# Fitting a nanobody to a mixed-charge face of a SAM domain protein

This site posed a problem of mixed chemistry. Acidic and basic side chains lay around a modest nonpolar patch, spread over helices and loops, so a binder had to cover that patch while accommodating both kinds of charge. The target was a SAM domain-containing protein from Selaginella moellendorffii, and the binder was a 124-residue nanobody.

Target sequence: MQTLEEYLGNGVLAGSSKIFTTNGYDDVHSLKSMTKNDMKSLGLTKQQQNALELRAFLDGHGLFEYADALEATRKTLAELRRGSSSVLSTRYGMKKGHASRFMEQESPLGDPKFTAGGCYLFNFTCLCNP

Starting nanobody: QVQLVESGGGLVQAGGSLKVSCAASGRYLSSFDIAWFRQAPGKEREFVSGIARNGNTVYADSVKGRFTISRDNTKNTVSLQMDSLKPEDTAVYYCAAGVFPPDDPVEPSDMGYWGQGTQVTVSS

This is the structural model for those sequences.
């Protein structure tokens, strides 16, 4: 089980656990539920807000091993996802399969089954890349 | 704020030695690849040496054999031992944290967190 301090990591959120616990955000689940308004009301900097968003995404996709490293790029989650899986692997050291997972479009049904030509299955309807 | 603090700079005669160190309070440097850069007046910041999270080290050609980078995870520090110093080594030395590219030279743009720098001056 990941502790709060382990989740907050070694970047801009390091040492900030008291702000969260004093306000009832005392486990990782609670932290991941915070809205932008919640973060602003706690007085978090924009960089800290971006770091929480990035960490929630990485944790939810089994990519948390990259959290400190990707935060250190100083790019937001949105900026990183506008890049390419090639940049993630060649510039930031993500393993190729992990970079692909980071860039993967979320499937409405979870695991896409047949992607020949870029198609995904959704309720037995093939959804193709435009 | 991620705050890296360099120490150990100073004035030394050519042929002498200095050790500069990089520390961070309240966080672990072991989560990052750590590099030393330097900048002389009127020049661009240049890579000096780096140590990756896995322990692999990298040196610029101009310092190989004279400088040694090391990481002490117990003290949460990264140090650069600089021997056989030359006047050309005179610069502000910066500690930086980030992620090294696997197959490319380390660039300043690969580093997300920087220290304020420490002056190293090598006299003739």

Numbering runs sequentially along each chain, with no antibody scheme. All structures here were modelled, and every verdict on binding came from computed scores rather than experiments.

At the start, the nanobody's CDR1 lay against target Asn10 and Asp68, while CDR3 reached across target Ala69, Glu71, Ala72 and Thr90 to Tyr92. Each variant was built on the current lead and compared with it.

## 1. Y28W + R53D

Y28W + R53D was predicted to bind far worse than the starting design. In CDR1, Tyr28 had rested against target Asn10 and hydrogen-bonded to it through the backbone, while Arg53 in CDR2 only grazed target Ala69. The variant could not be placed reliably, so either the larger ring or the charge reversal could have been responsible.

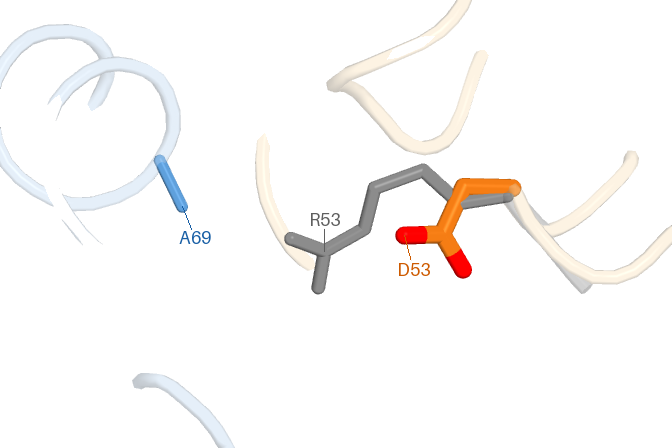
R53D near target Ala69, overlaid on the earlier pose, with the old side chain gray, the new one orange and target residues blue. Throughout, dashed lines are the polar contacts of just the one model drawn; the text counts only contacts that most of the models share.

## 2. V99A + P108E

V99A + P108E, both in CDR3, gave a predicted gain and became the current lead. Ala99 kept valine's contacts with target Ala69 and Tyr92, and position 108 made no lasting contact before or after. Elsewhere, binder Arg53 settled against target Ala69, and binder Tyr113 against target Val12. A smaller residue at 99 may have allowed closer seating, but neither substitution was tested alone.

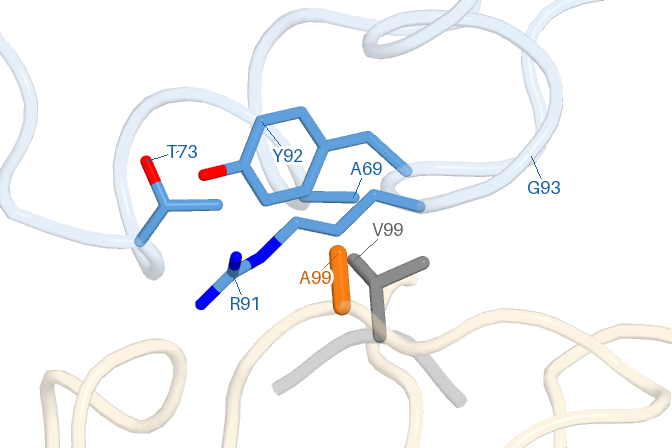
V99A with target Ala69, Arg91 and Tyr92.

## 3. Y28H + D110G

Y28H + D110G was far inferior by the score. Binder Tyr28 had supplied its backbone hydrogen bond to target Asn10. Asp110 in CDR3 had formed salt bridges with target Lys75 and Arg91, and both touched and hydrogen-bonded to target Tyr92. No dependable pose emerged. Losing the carboxylate was a plausible cause, though the histidine could not be excluded.

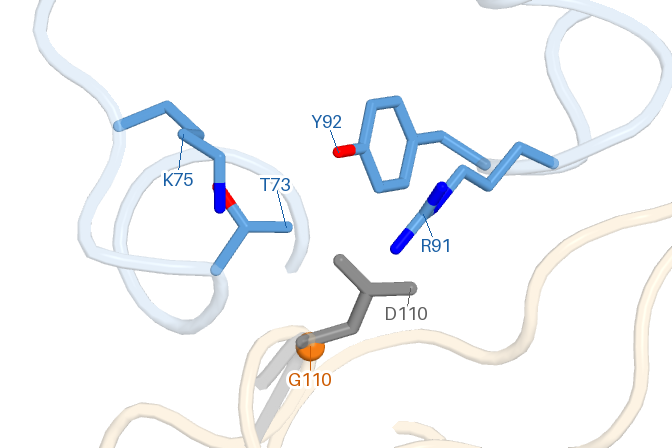
D110G overlaid on the earlier pose, near target Lys75, Arg91 and Tyr92.

## 4. Y113F

Y113F alone produced a large predicted loss. Tyr113 in CDR3 had lain against target Gly11, Val12 and Ala72 and formed a hydrogen bond with target Glu71. Phenylalanine kept the ring and lacked only the hydroxyl, yet its docking was uncertain, suggesting that the bond to Glu71 was important.

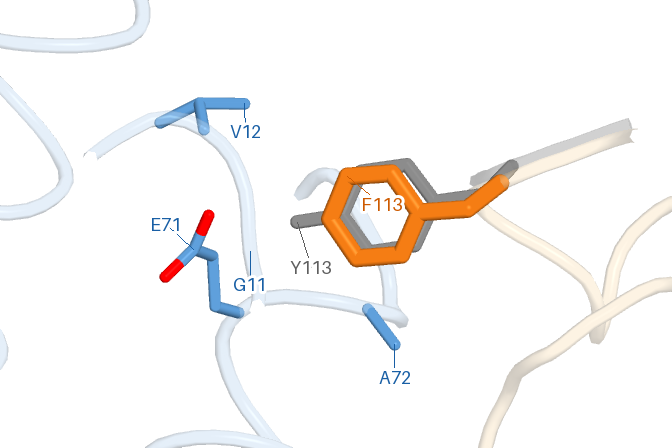
Y113F with target Gly11, Val12, Glu71 and Ala72.

## 5. G112M

G112M was expected to be a much weaker binder. Gly112 in CDR3 had formed a main-chain hydrogen bond with the backbone of target Ala72, and the methionine variant had no trustworthy placement. Glycine permits close approach and unusual backbone angles, and a side chain probably interfered with one or both.

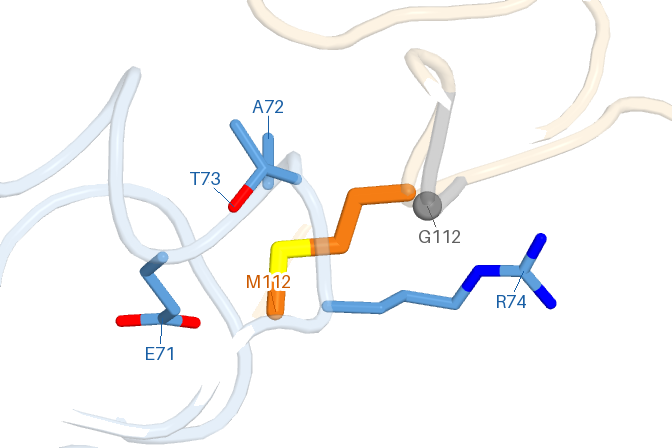
G112M overlaid on the earlier pose, beside target Glu71 to Arg74.

## 6. D110F + Y113I

D110F + Y113I was computed to be strongly unfavorable, and no convincing complex resulted. Nonpolar side chains could replace neither binder Asp110's salt bridges to target Lys75 and Arg91 nor binder Tyr113's hydrogen bond to target Glu71. Given Y113F, the change at 113 might have been enough by itself.

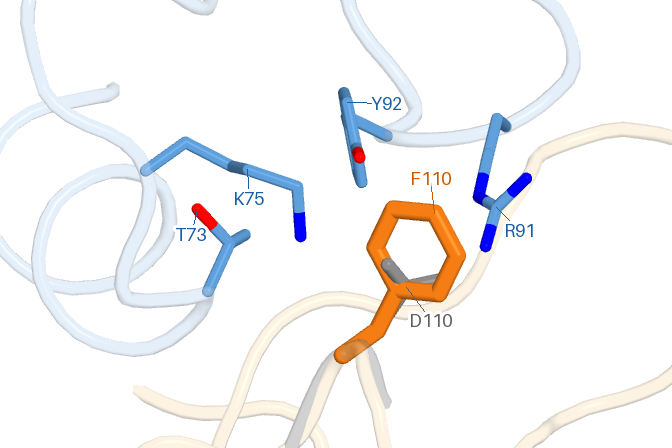
D110F overlaid on the earlier pose, near target Lys75, Arg91 and Tyr92.

## 7. S31R + S109Y

With S31R + S109Y, predicted binding fell sharply. Ser31 in CDR1 had touched and hydrogen-bonded to target Asp68, while Ser109 in CDR3 only brushed target Thr73, Lys75 and Arg91. Both replacements were much bulkier, so crowding was possible, but the unreliable pose left the cause open.

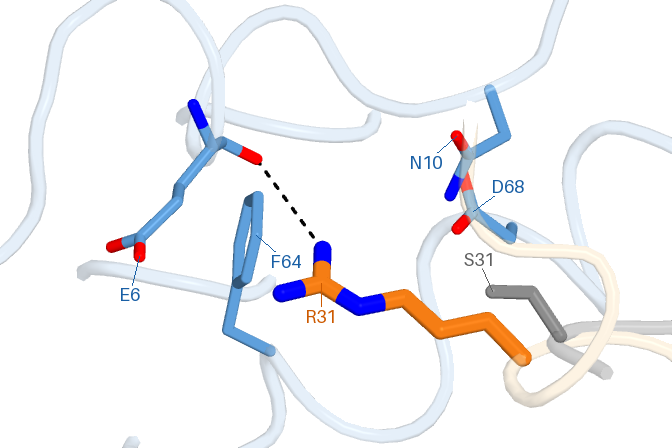
S31R with target Glu6, Asn10, Phe64 and Asp68.

## 8. S31K

S31K was predicted to bind worse. Lysine still touched target Asp68, but it lost serine's hydrogen bond and formed no salt bridge in return. Binder Val2 shifted from target Gly11 to Asn10, and binder Tyr113 lost contact with target Val12. A short hydroxyl side chain apparently suited this spot better than a long, complementary charge.

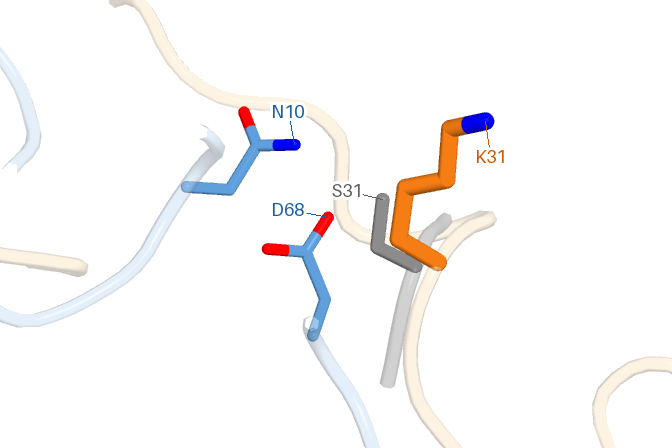
S31K with target Asn10 and Asp68.

## 9. D110S + G112N

D110S + G112N ranked as far inferior by the score, with no well-defined docking. Serine removed the charge that binder Asp110 had offered target Lys75 and Arg91. Asparagine added bulk where binder Gly112 had bonded to the backbone of target Ala72. Either could have explained the result.

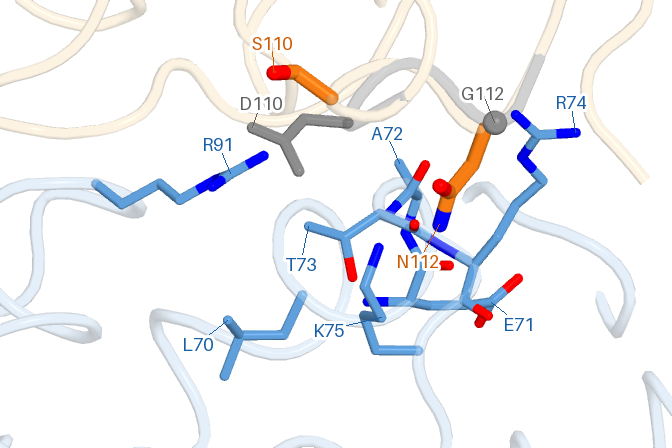
D110S + G112N overlaid on the earlier pose, near target Ala72, Lys75 and Arg91.

## 10. Y28T

Y28T left predicted binding essentially unchanged, and the current lead was retained. Threonine preserved the backbone hydrogen bond to target Asn10. Since that bond used the binder's main chain, the aromatic ring appeared dispensable.

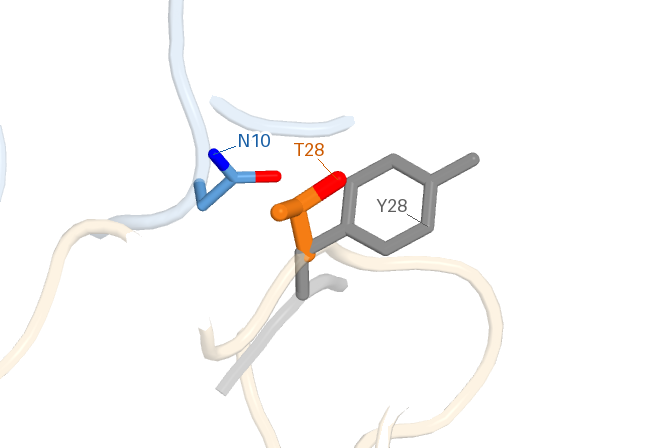
Y28T beside target Asn10.

## 11. P101Q + Y113R

P101Q + Y113R brought a large predicted loss. Pro101 in CDR3 had rested on target Arg91, and binder Tyr113 had bonded to target Glu71 while covering Gly11, Val12 and Ala72. Arginine could in principle pair with glutamate, but the model found no credible arrangement. Losing the tyrosine was a likely cause, leaving glutamine's own effect unknown.

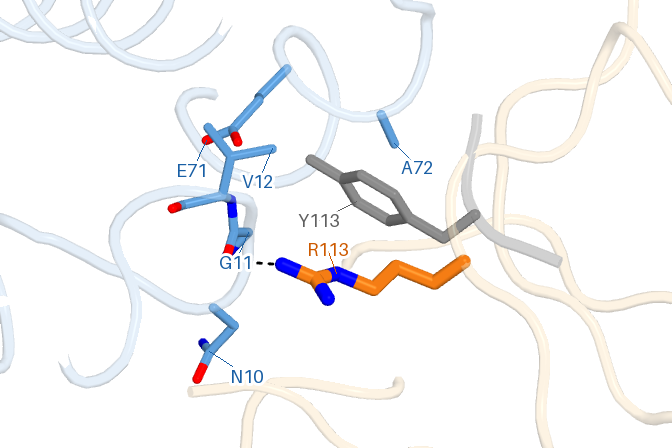
Y113R with target Gly11, Val12, Glu71 and Ala72.

## 12. F100L

F100L was expected to be a weaker binder. Both phenylalanine and leucine at this CDR3 position made only marginal contact with target Arg91. Binder Asp104 and Glu107 gained salt bridges to Arg91, but binder Arg53 lost its contact with target Ala69 and its hydrogen bond to the target Tyr92 backbone. Binder Tyr113 also left target Gly11. Phe100 may have supported the loop's shape, and the extra salt bridges did not compensate.

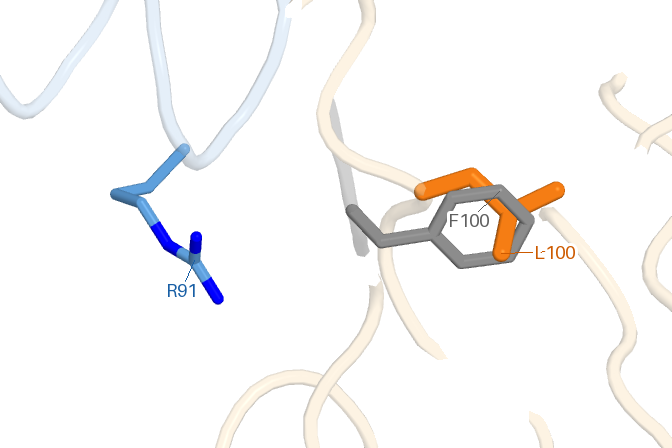
F100L near target Arg91.

## 13. Y28T + D104T

Y28T + D104T was superior by the score and became the current lead. Binder Thr28 kept the backbone bond to target Asn10, and Thr104 in CDR3, like the aspartate, only skimmed target Thr90. Binder Asp110 gained packing against target Arg91. Because Y28T alone had been neutral, the benefit probably came from D104T or the combination, though the contacts offered little explanation.

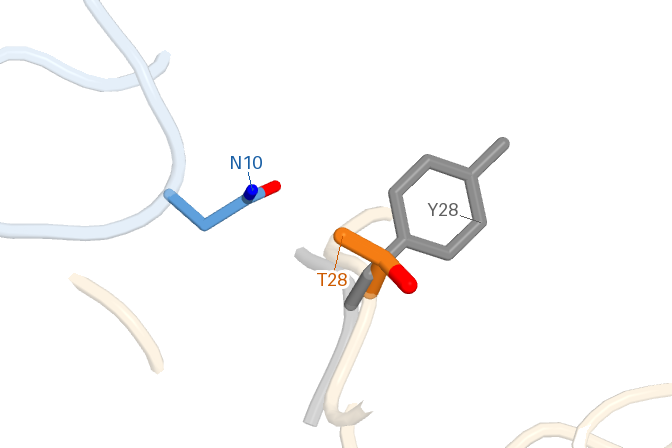
Y28T next to target Asn10.

## 14. S31Y + G112M

S31Y + G112M was predicted to bind far worse, and its position on the target was unresolved. Binder Ser31 had hydrogen-bonded to target Asp68, and the Gly112 backbone to target Ala72 and Arg74. G112M had already caused a large predicted loss alone, so this variant said little about tyrosine at 31.

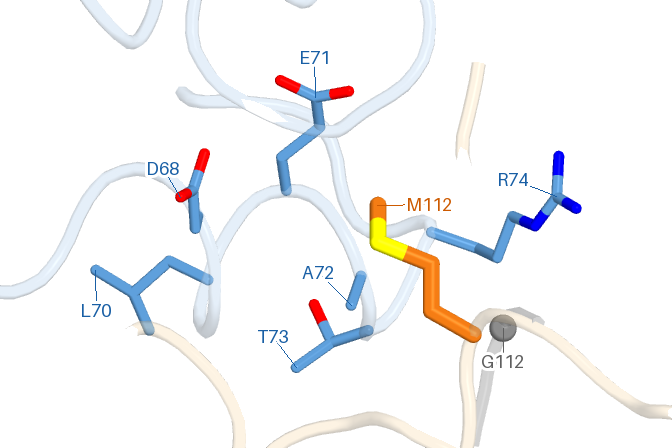
G112M overlaid on the earlier pose, near target Glu71, Ala72 and Arg74.

## 15. P101S

P101S delivered a large predicted gain and became the current lead. Proline had lain against target Thr90 and Arg91. Serine kept the Thr90 contact and added a backbone-to-backbone hydrogen bond with Arg91, plausibly because it has the amide hydrogen that proline lacks. Binder Thr104 now rested on target Thr90 and bonded to its backbone. These gains apparently outweighed losing binder Ser109's hydrogen bond and Asp110's packing contact with target Arg91.

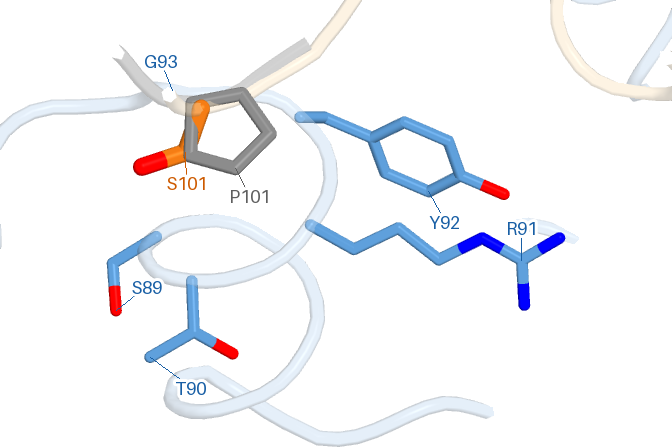
P101S with target Thr90, Arg91 and Tyr92.

## What this target wants from a binder

The best design carried Y28T + V99A + P101S + D104T + P108E. It was far superior to the start by the score, and its interface was modelled with confidence.

Final nanobody: QVQLVESGGGLVQAGGSLKVSCAASGRTLSSFDIAWFRQAPGKEREFVSGIARNGNTVYADSVKGRFTISRDNTKNTVSLQMDSLKPEDTAVYYCAAGAFSPDTPVEESDMGYWGQGTQVTVSS

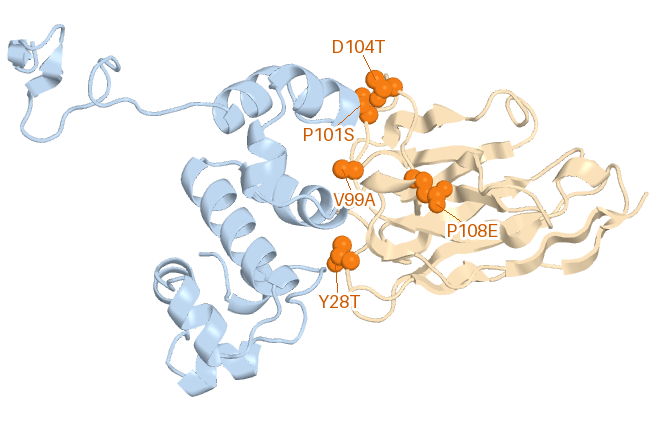
The final complex, with the target pale blue, the binder pale orange and side chains that differ from the start as orange spheres.

The predictions favored an interface carried mainly by CDR3. The clearest preferences were tyrosine at binder position 113, with its hydroxyl facing target Glu71, and glycine at 112, against the target Ala72 backbone. Serine at 101 allowed main-chain pairing with target Arg91, with binder Thr104 alongside target Thr90. Aspartate at 110 suited target Lys75 and Arg91, although it was only ever replaced together with another residue.

Elsewhere, the models favored a small hydroxyl side chain at binder position 31 for target Asp68. Alanine sufficed at 99, against target Ala69 and Tyr92, and threonine sufficed at 28, where the backbone met target Asn10.

The predictions argued against adding bulk at binder positions 31 or 112, removing the hydroxyl at 113 or the charge at 110, and trading Phe100 for leucine. Well-placed hydrogen bonds, many involving backbone, appeared to matter more here than larger side chains or additional salt bridges.